Engineer: The target is a HicB-like antitoxin domain-containing protein from Hyphomicrobiaceae: MGTMKYVGLLDGSGDVWGVMIPDAPGVHGGGATPEEAIADATSALSEVAAMMAAEGSPIANPRPLPIVLADQSVIDHVAFCGATTVMIPLLSDA

The starting binder is a nanobody, numbered sequentially along its chain: QVQLVESGGGLVQAGGSLRLSCAASGRTSNIVFVGWFRQAPGKEREFVAAIDLSDGSTYYADSVKGRFTISRDNAKNTVYLQMNSLKPEDTAVYYCAATAIIEEYSDDWFRQYWGQGTQVTVSS

Structure prediction before any mutation:
């Protein structure tokens, strides 16, 4: 099955990195490396999606990359932080 | 690693047409999306149109649907925005943006590049 992927905005330097996901507000990741921050955001997205599904309000589907990058808040975040765009998979595990 | 140069802007009367070009150079094989954005004085930058270079899918803001067409010449590193039935409200600086895969990482990592913009002025 295909895995849904959400746009993530990665920013940081040195040993302080963070990821936010515009289409999943409140989901964030952090870590000492870009890879750790991405992994943390991936885990957080999975947990929030599972929690929302259990409450009867499944997480919204991701928007296409060009549409997300068109949001003014995303443009501003990229401009202020020098963010790199990464795709964050919604993992469906048990 | 990618440079974008917009051209084709200018002064045009309402109801007229213009075609904008966005020429890409550098590491262009990694570009997966190209889009057009615009910013009028005192307003926030807004989305106009985008094309997914992998499958040709196109996306438009509601305000330009039916009037603007985004396209690409597959033999060239150039994306076009055909703007018809122009209105004074279309007056803005138009920016080209490209989203490219960062080769040092997986195919899930992208960087956005912006051109310097081209002025479009639509007079009544």
């Amino acid at each position: 099955m295909g895995t849904m992927k959400y746009v993530g905005l990665l920013d940081g330097s040195g040993d302080v990195w963070g990821v936010m996901i515009p289409d999943a507000p409140g989901v964030h990741g952090g870590g000492a490396t870009p890879e750790e921050a991405i992994a943390d955001a991936t885990s957080a997205l999975s947990e929030v999606a599972a929690m929302m599904a259990a409450e009867g309000s499944p997480i919204a589907n991701p928007r296409p990359l060009p549409i997300v990058l068109a949001d003014q808040s995303v443009i501003d975040h990229v401009a202020f932080c020098g963010a790199t765009t990464v795709m964050i998979p919604l993992l469906s595990d048990a | 690693q990618v440079q974008l140069v917009e051209s084709g802007g200018g002064l045009v009367q309402a109801g007229g047409s213009l075609r904008l070009s966005c020429a890409a150079s550098g590491r262009t094989s990694n570009i997966v999306f190209v889009g057009w954005f615009r910013q009028a004085p005192g307003k926030e930058r807004e989305f106009v149109a985008a094309i997914d270079l992998s499958d040709g899918s196109t996306y438009y803001a509601d305000s330009v649907k039916g009037r603007f067409t985004i396209s690409r010449d597959n033999a060239k590193n150039t994306v076009y925005l055909q703007m018809n039935s122009l209105k004074p409200e279309d007056t803005a600086v138009y920016y080209c943006a490209a989203t490219a895969i960062i080769e040092e990482y997986s195919d899930d990592w992208f960087r956005q590049y912006w051109g310097q913009g081209t002025q479009v002025t639509v007079s009544s």

Where does it sit?

Analyst: On the target's helical surface around Leu65 to Ile75, and along neighbouring strands carrying Lys5, Leu10 and Thr84 to Met87. Every structure and binding outcome here is computed, not measured.

Engineer: In the binder's CDR3, Asp108 forms a salt bridge with target Lys5, and both packs against target Met87 and shares a backbone hydrogen bond with it. Is p.Asp108Ala a stronger or weaker candidate?

Analyst: Weaker, by prediction, with no reliable pose. Alanine cannot pair with the lysine's charge, which probably matters.

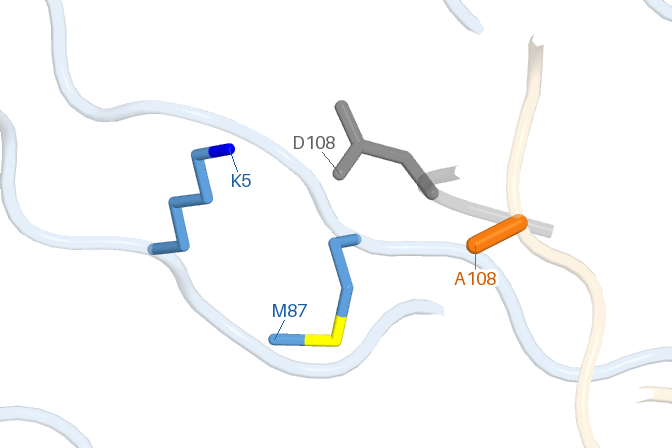
The p.Asp108Ala site with target Lys5 and Met87, showing the old side chain in gray, the new in orange and target residues in blue. Dashes in these pictures mark polar contacts in a single prediction; a bond that most other predictions lack is treated as absent in the text.

Engineer: Is p.Asp108Met, at that same contact, favourable?

Analyst: No, it is predicted to be unfavourable, and its placement is uncertain. Extra hydrophobic reach apparently cannot replace the charge.

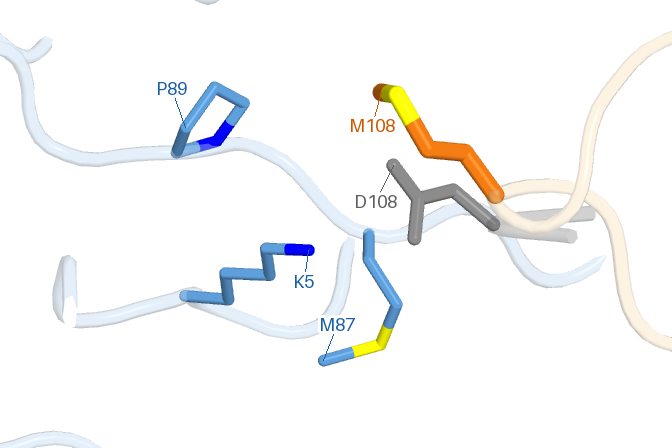
The p.Asp108Met site with target Lys5, Met87 and Pro89.

Engineer: CDR3's Ile102 only grazes target Thr84. Should p.Ile102Asn go into affinity maturation?

Analyst: It is optional; predicted binding is about the same. Asparagine makes no lasting contact, suggesting the original touch contributes little. Isoleucine stays.

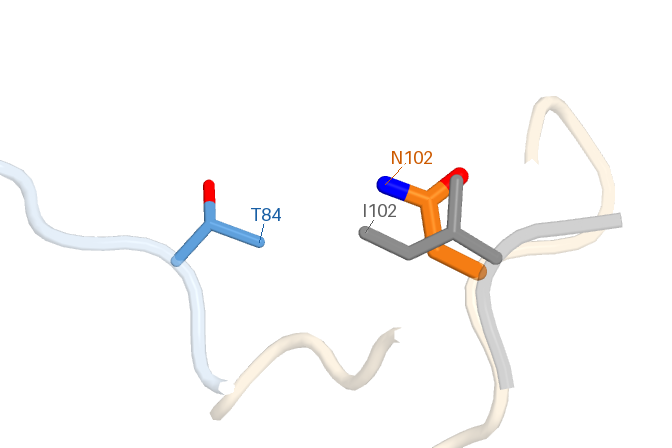
The p.Ile102Asn site with target Thr84.

Engineer: Tyr59 in CDR2 rests against target Pro66 and Ile67. Does p.Tyr59Arg outperform the best design so far?

Analyst: No, it underperforms in the predictions and has no dependable pose. A flexible, charged side chain probably suits this nonpolar patch less than a flat ring does.

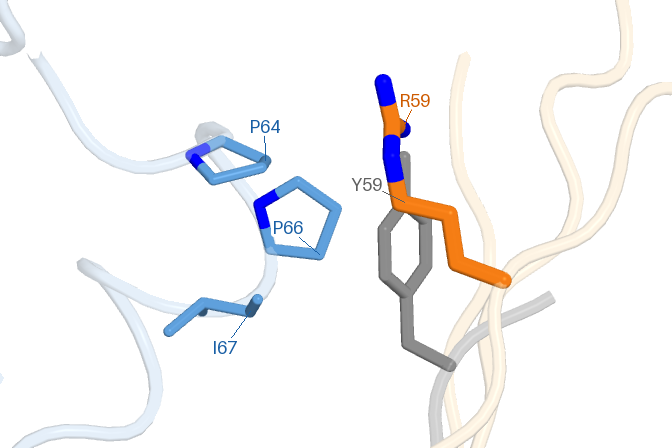
The p.Tyr59Arg site with target Pro64, Pro66 and Ile67.

Engineer: CDR3's Phe110 packs against target Leu65, Thr85 and Met87, with a backbone hydrogen bond to Thr85. Does p.Phe110Ser improve recognition?

Analyst: No, predicted recognition worsens, and the docking is uncertain. Small, polar serine presumably leaves those hydrophobic side chains uncovered.

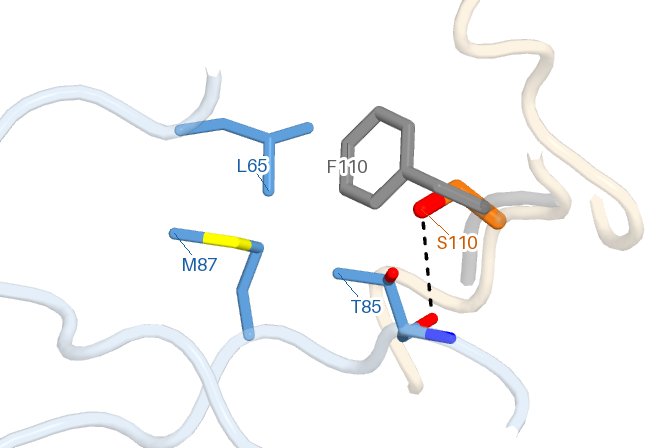
The p.Phe110Ser site with target Leu65, Thr85 and Met87.

Engineer: Back at Asp108, beside target Lys5 and Met87, is p.Asp108Tyr stronger or weaker?

Analyst: Weaker, the modelling suggests, again without a trustworthy pose. Three uncharged side chains of different sizes now point to the salt bridge as the missing piece.

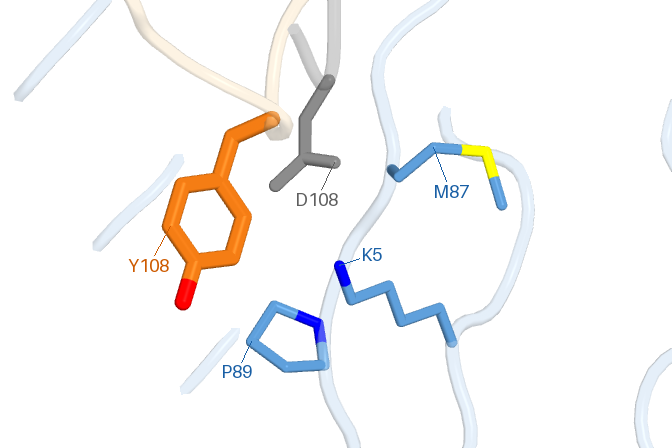
The p.Asp108Tyr site with target Lys5, Met87 and Pro89.

Engineer: Phe33 in CDR1 lies against target Leu65 and Pro66. Is p.Phe33Ser favourable?

Analyst: Yes, the predicted gain is large, and this mutant becomes the best design so far. Serine just brushes Pro66, and binder Arg45 loses its backbone hydrogen bond to target Gln72. Fewer contacts do not explain a gain, but perhaps the ring crowds the helix and removing it lets the binder settle.

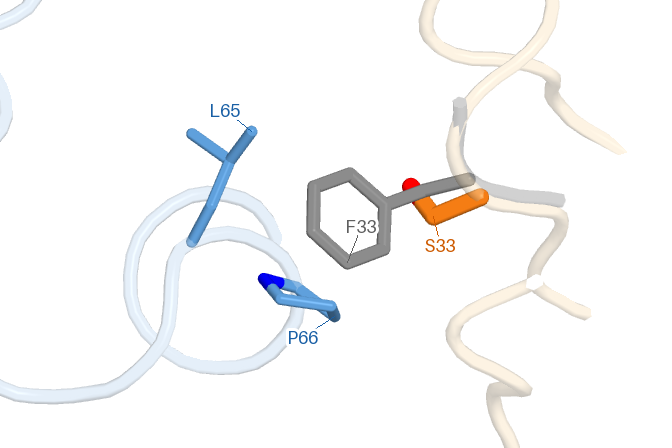
The p.Phe33Ser site with target Leu65 and Pro66.

Engineer: Ser54 in CDR2 has no steady contact with the target. Should p.Ser54Arg go forward?

Analyst: Yes, it boosts predicted binding and is kept alongside Ser33. The longer arginine reaches target Leu65, though too lightly to account clearly for the gain.

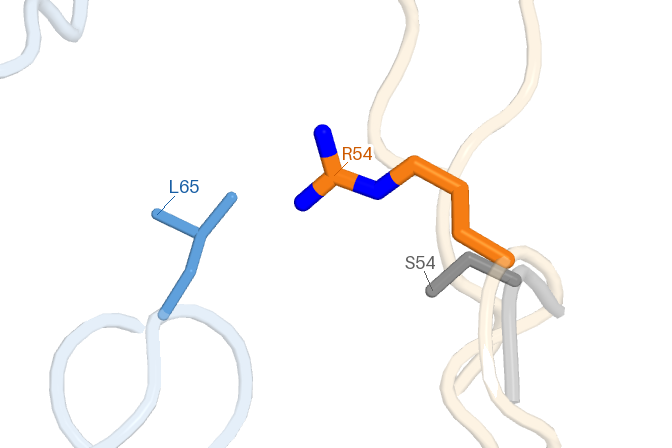
The p.Ser54Arg site with target Leu65.

Engineer: Phe110 still covers target Leu65, Thr85 and Met87. Does p.Phe110Pro beat the best design so far?

Analyst: No, it is predicted to fall far short, with no reliable pose. Proline lacks both the aromatic ring and a backbone NH, so it probably disrupts the packing and the pairing with the target strand.

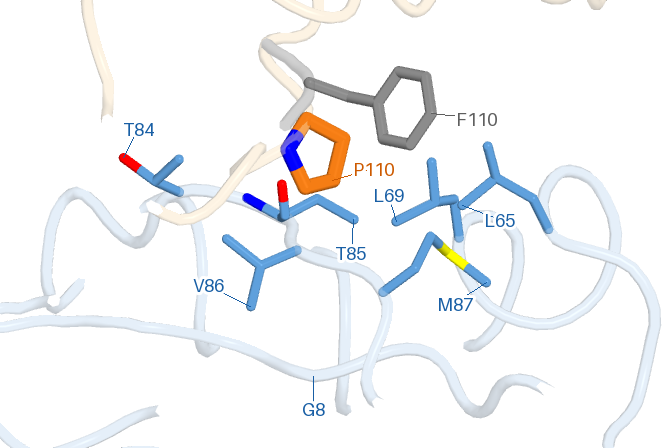
The p.Phe110Pro mutant overlaid on the earlier design's pose, with target residues including Leu65, Thr85 and Met87.

Engineer: Ser106 in CDR3 makes no regular target contact. Does p.Ser106Gly improve recognition?

Analyst: Yes, predicted recognition improves, and the replacement joins Ser33 and Arg54. Glycine makes no steady contact either, but binder Asp108 now packs against target Lys5 as well as pairing with its charge. Glycine's backbone freedom may let the loop sit closer.

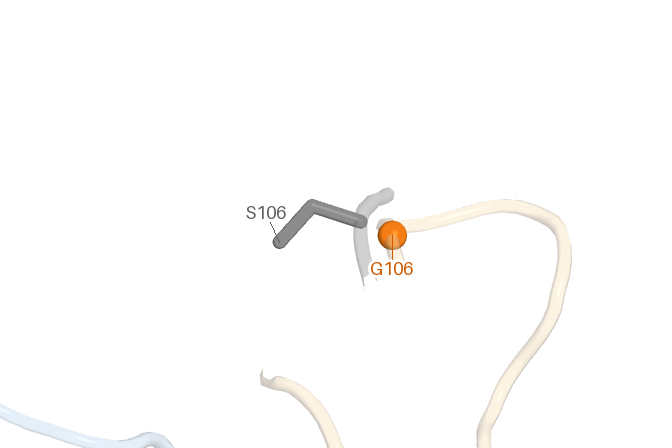
The p.Ser106Gly site, with no target residue near enough to be drawn.

Engineer: Ser33 now nestles against target Pro66. Is p.Ser33Arg a stronger or weaker candidate?

Analyst: Much weaker, by prediction, and it cannot be placed with confidence. Serine beats both phenylalanine and arginine here, which suggests there is little room.

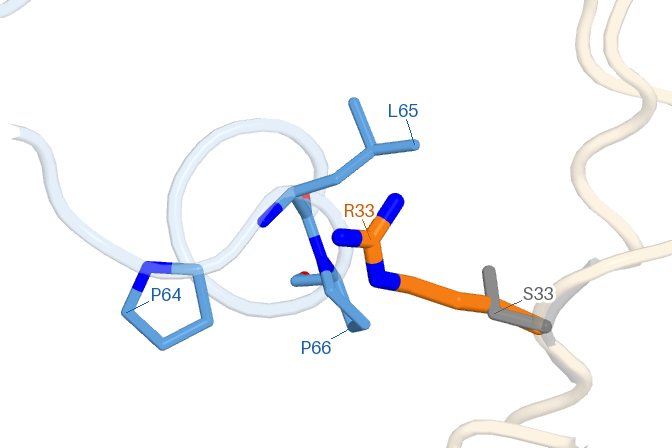
The p.Ser33Arg mutant overlaid on the earlier design's pose, with target Pro64, Leu65 and Pro66.

Engineer: With Asp108 now packed against both target Lys5 and Met87, is p.Asp108Ser favourable?

Analyst: No, it is predicted to be strongly unfavourable. Serine keeps the packing and backbone bond with Met87 but loses Lys5 entirely. That is the clearest sign that the charge pair matters, and that polarity alone is insufficient.

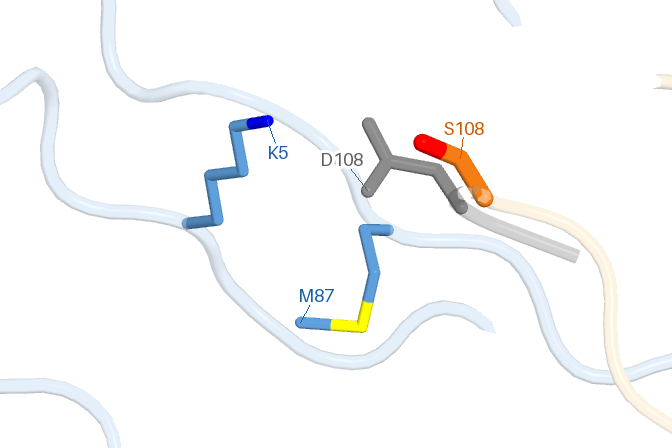
The p.Asp108Ser site with target Lys5 and Met87.

Engineer: Should p.Phe110Val, replacing the ring against target Leu65, Thr85 and Met87, go into maturation?

Analyst: No, it badly undermines predicted binding. Valine keeps the backbone bond and packing with Thr85 but seems too short to reach Leu65 or Met87. Binder Gln112 also loses its hydrogen bond to target Thr85.

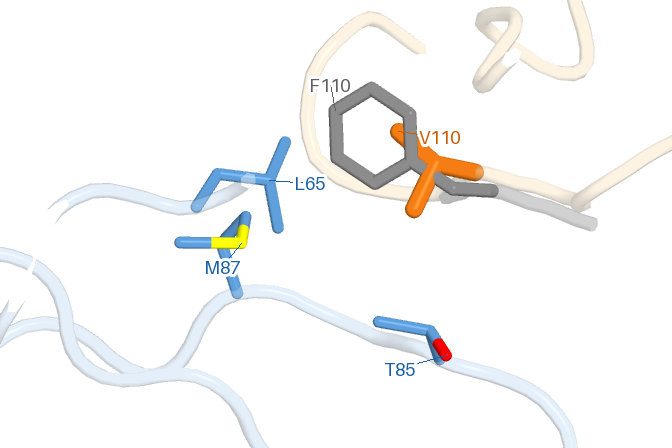
The p.Phe110Val site with target Leu65, Thr85 and Met87.

Engineer: Next along CDR3, Arg111 has only slight contact with target Thr84. Does p.Arg111Ile outperform the best design so far?

Analyst: No, it does far worse in the predictions. Isoleucine has no stable target contact, and the bond from binder Gln112 to target Thr85 disappears. Arginine may help hold the loop in shape, since its own contact seems too small to explain the drop.

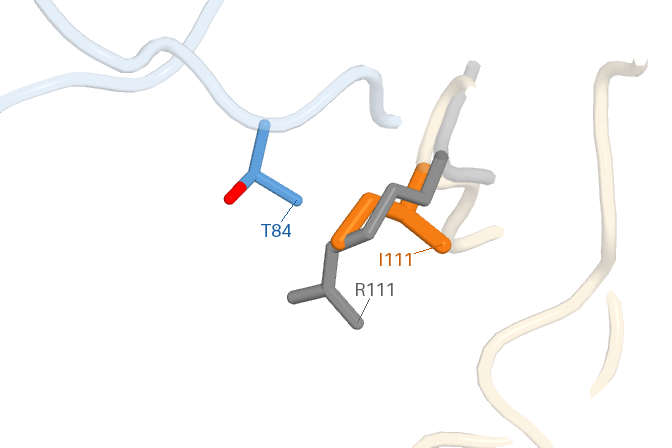
The p.Arg111Ile site with target Thr84.

Engineer: Asp52 in CDR2 skims target Pro66. Does p.Asp52Ile improve recognition?

Analyst: No, predicted recognition worsens sharply. Isoleucine does pack against Pro66, so the contacts leave the loss unexplained. Aspartate may support the CDR2 turn, or the branched side chain may crowd the helix.

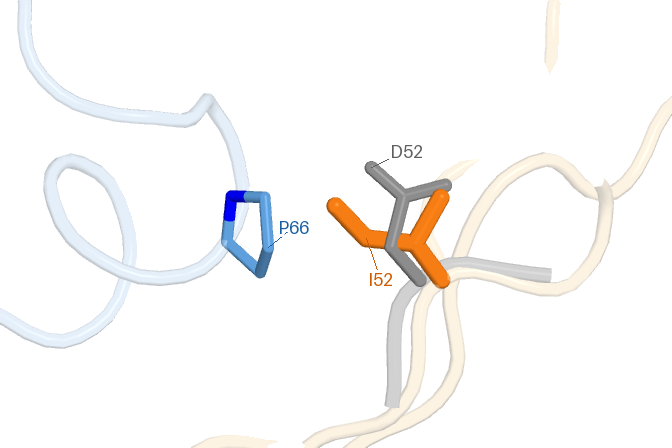
The p.Asp52Ile site with target Pro66.

Engineer: And p.Phe110Leu, where the ring meets target Leu65, Thr85 and Met87: stronger or weaker?

Analyst: Weaker in the predictions, though less severely than valine. Leucine keeps all three contacts and the backbone bond, but binder Gln112 again loses its bond to target Thr85. The broader ring probably fills the space better and positions the loop.

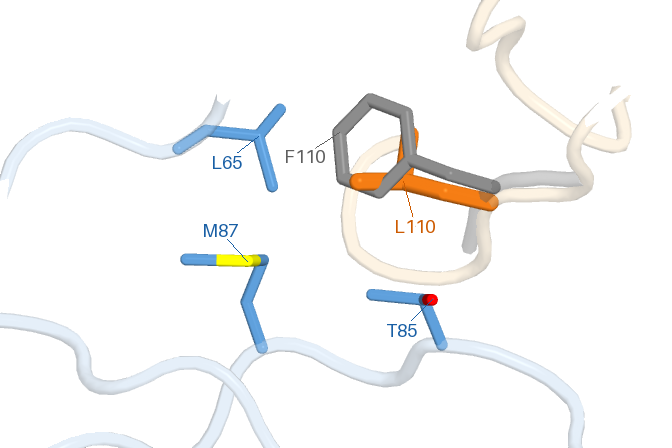
The p.Phe110Leu site with target Leu65, Thr85 and Met87.

Engineer: Tyr59 now spans target Pro64, Pro66 and Ile67. Is p.Tyr59Ser favourable?

Analyst: No, the predicted loss is large, and the pose is uncertain. With both short and long polar side chains faring worse, the ring's packing against the prolines is the likely contribution.

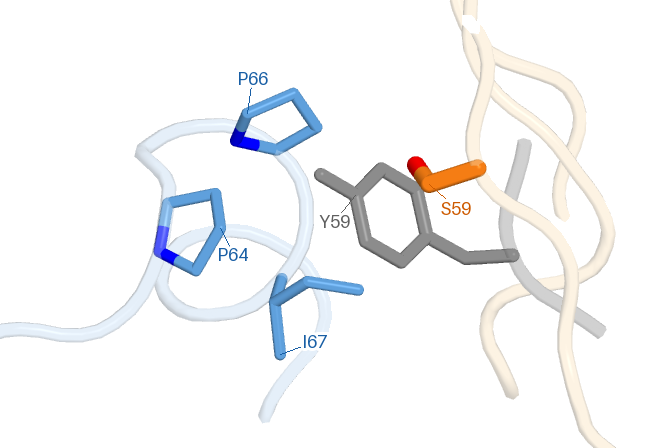
The p.Tyr59Ser site with target Pro64, Pro66 and Ile67.

Engineer: Should p.Phe110Glu, again facing target Leu65, Thr85 and Met87, go forward?

Analyst: No, it is expected to weaken binding greatly, and no convincing pose emerges. Burying a negative charge between leucine and methionine is probably costly.

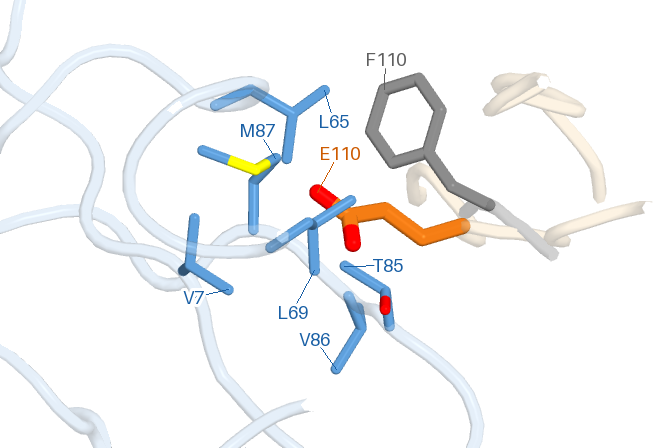
The p.Phe110Glu mutant overlaid on the earlier design's pose, with target residues including Leu65, Thr85 and Met87.

Engineer: Which design is best overall?

Analyst: The one carrying p.Phe33Ser, p.Ser54Arg and p.Ser106Gly. It is predicted to bind far better than the start, with a confidently modelled interface: QVQLVESGGGLVQAGGSLRLSCAASGRTSNIVSVGWFRQAPGKEREFVAAIDLRDGSTYYADSVKGRFTISRDNAKNTVYLQMNSLKPEDTAVYYCAATAIIEEYGDDWFRQYWGQGTQVTVSS

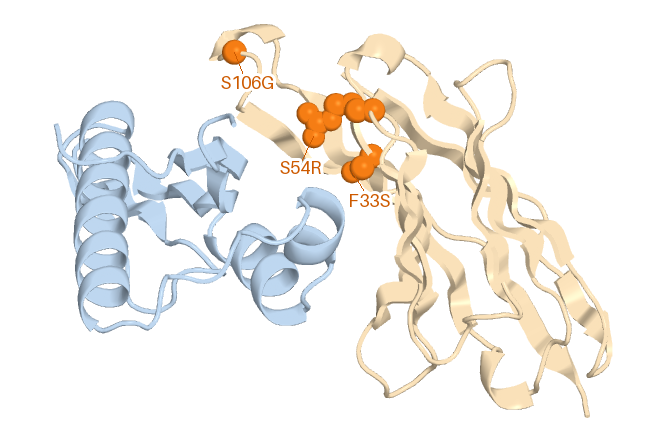
The whole final complex, with the target pale blue, the binder pale orange and side chains that differ from the start as orange spheres.

Engineer: What does this target want from a binder?

Analyst: The predictions favour a CDR3 whose backbone pairs with the target strand at Thr85 and Met87. It carries an acidic Asp108 for target Lys5 and an aromatic Phe110 against target Leu65 and Met87. At the target's helix, they favour the ring of binder Tyr59 over the prolines and a small residue at binder position 33. Arg54 and a flexible Gly106 help despite little direct contact.

Other binder residues contribute contacts but are untested. Trp109 meets target Leu10, Ile38, Thr84 and Val86, while Thr99 and Gln112 meet target Leu69. Framework Phe37, Phe47 and Trp114 together cover target Ala70 and Ile75.

The predictions argue against removing the charge at binder position 108, shrinking or charging the side chains at 59 and 110, and adding bulk at 33. They also favour keeping Asp52 and Arg111, since a residue that hardly touches the target can still be costly to replace.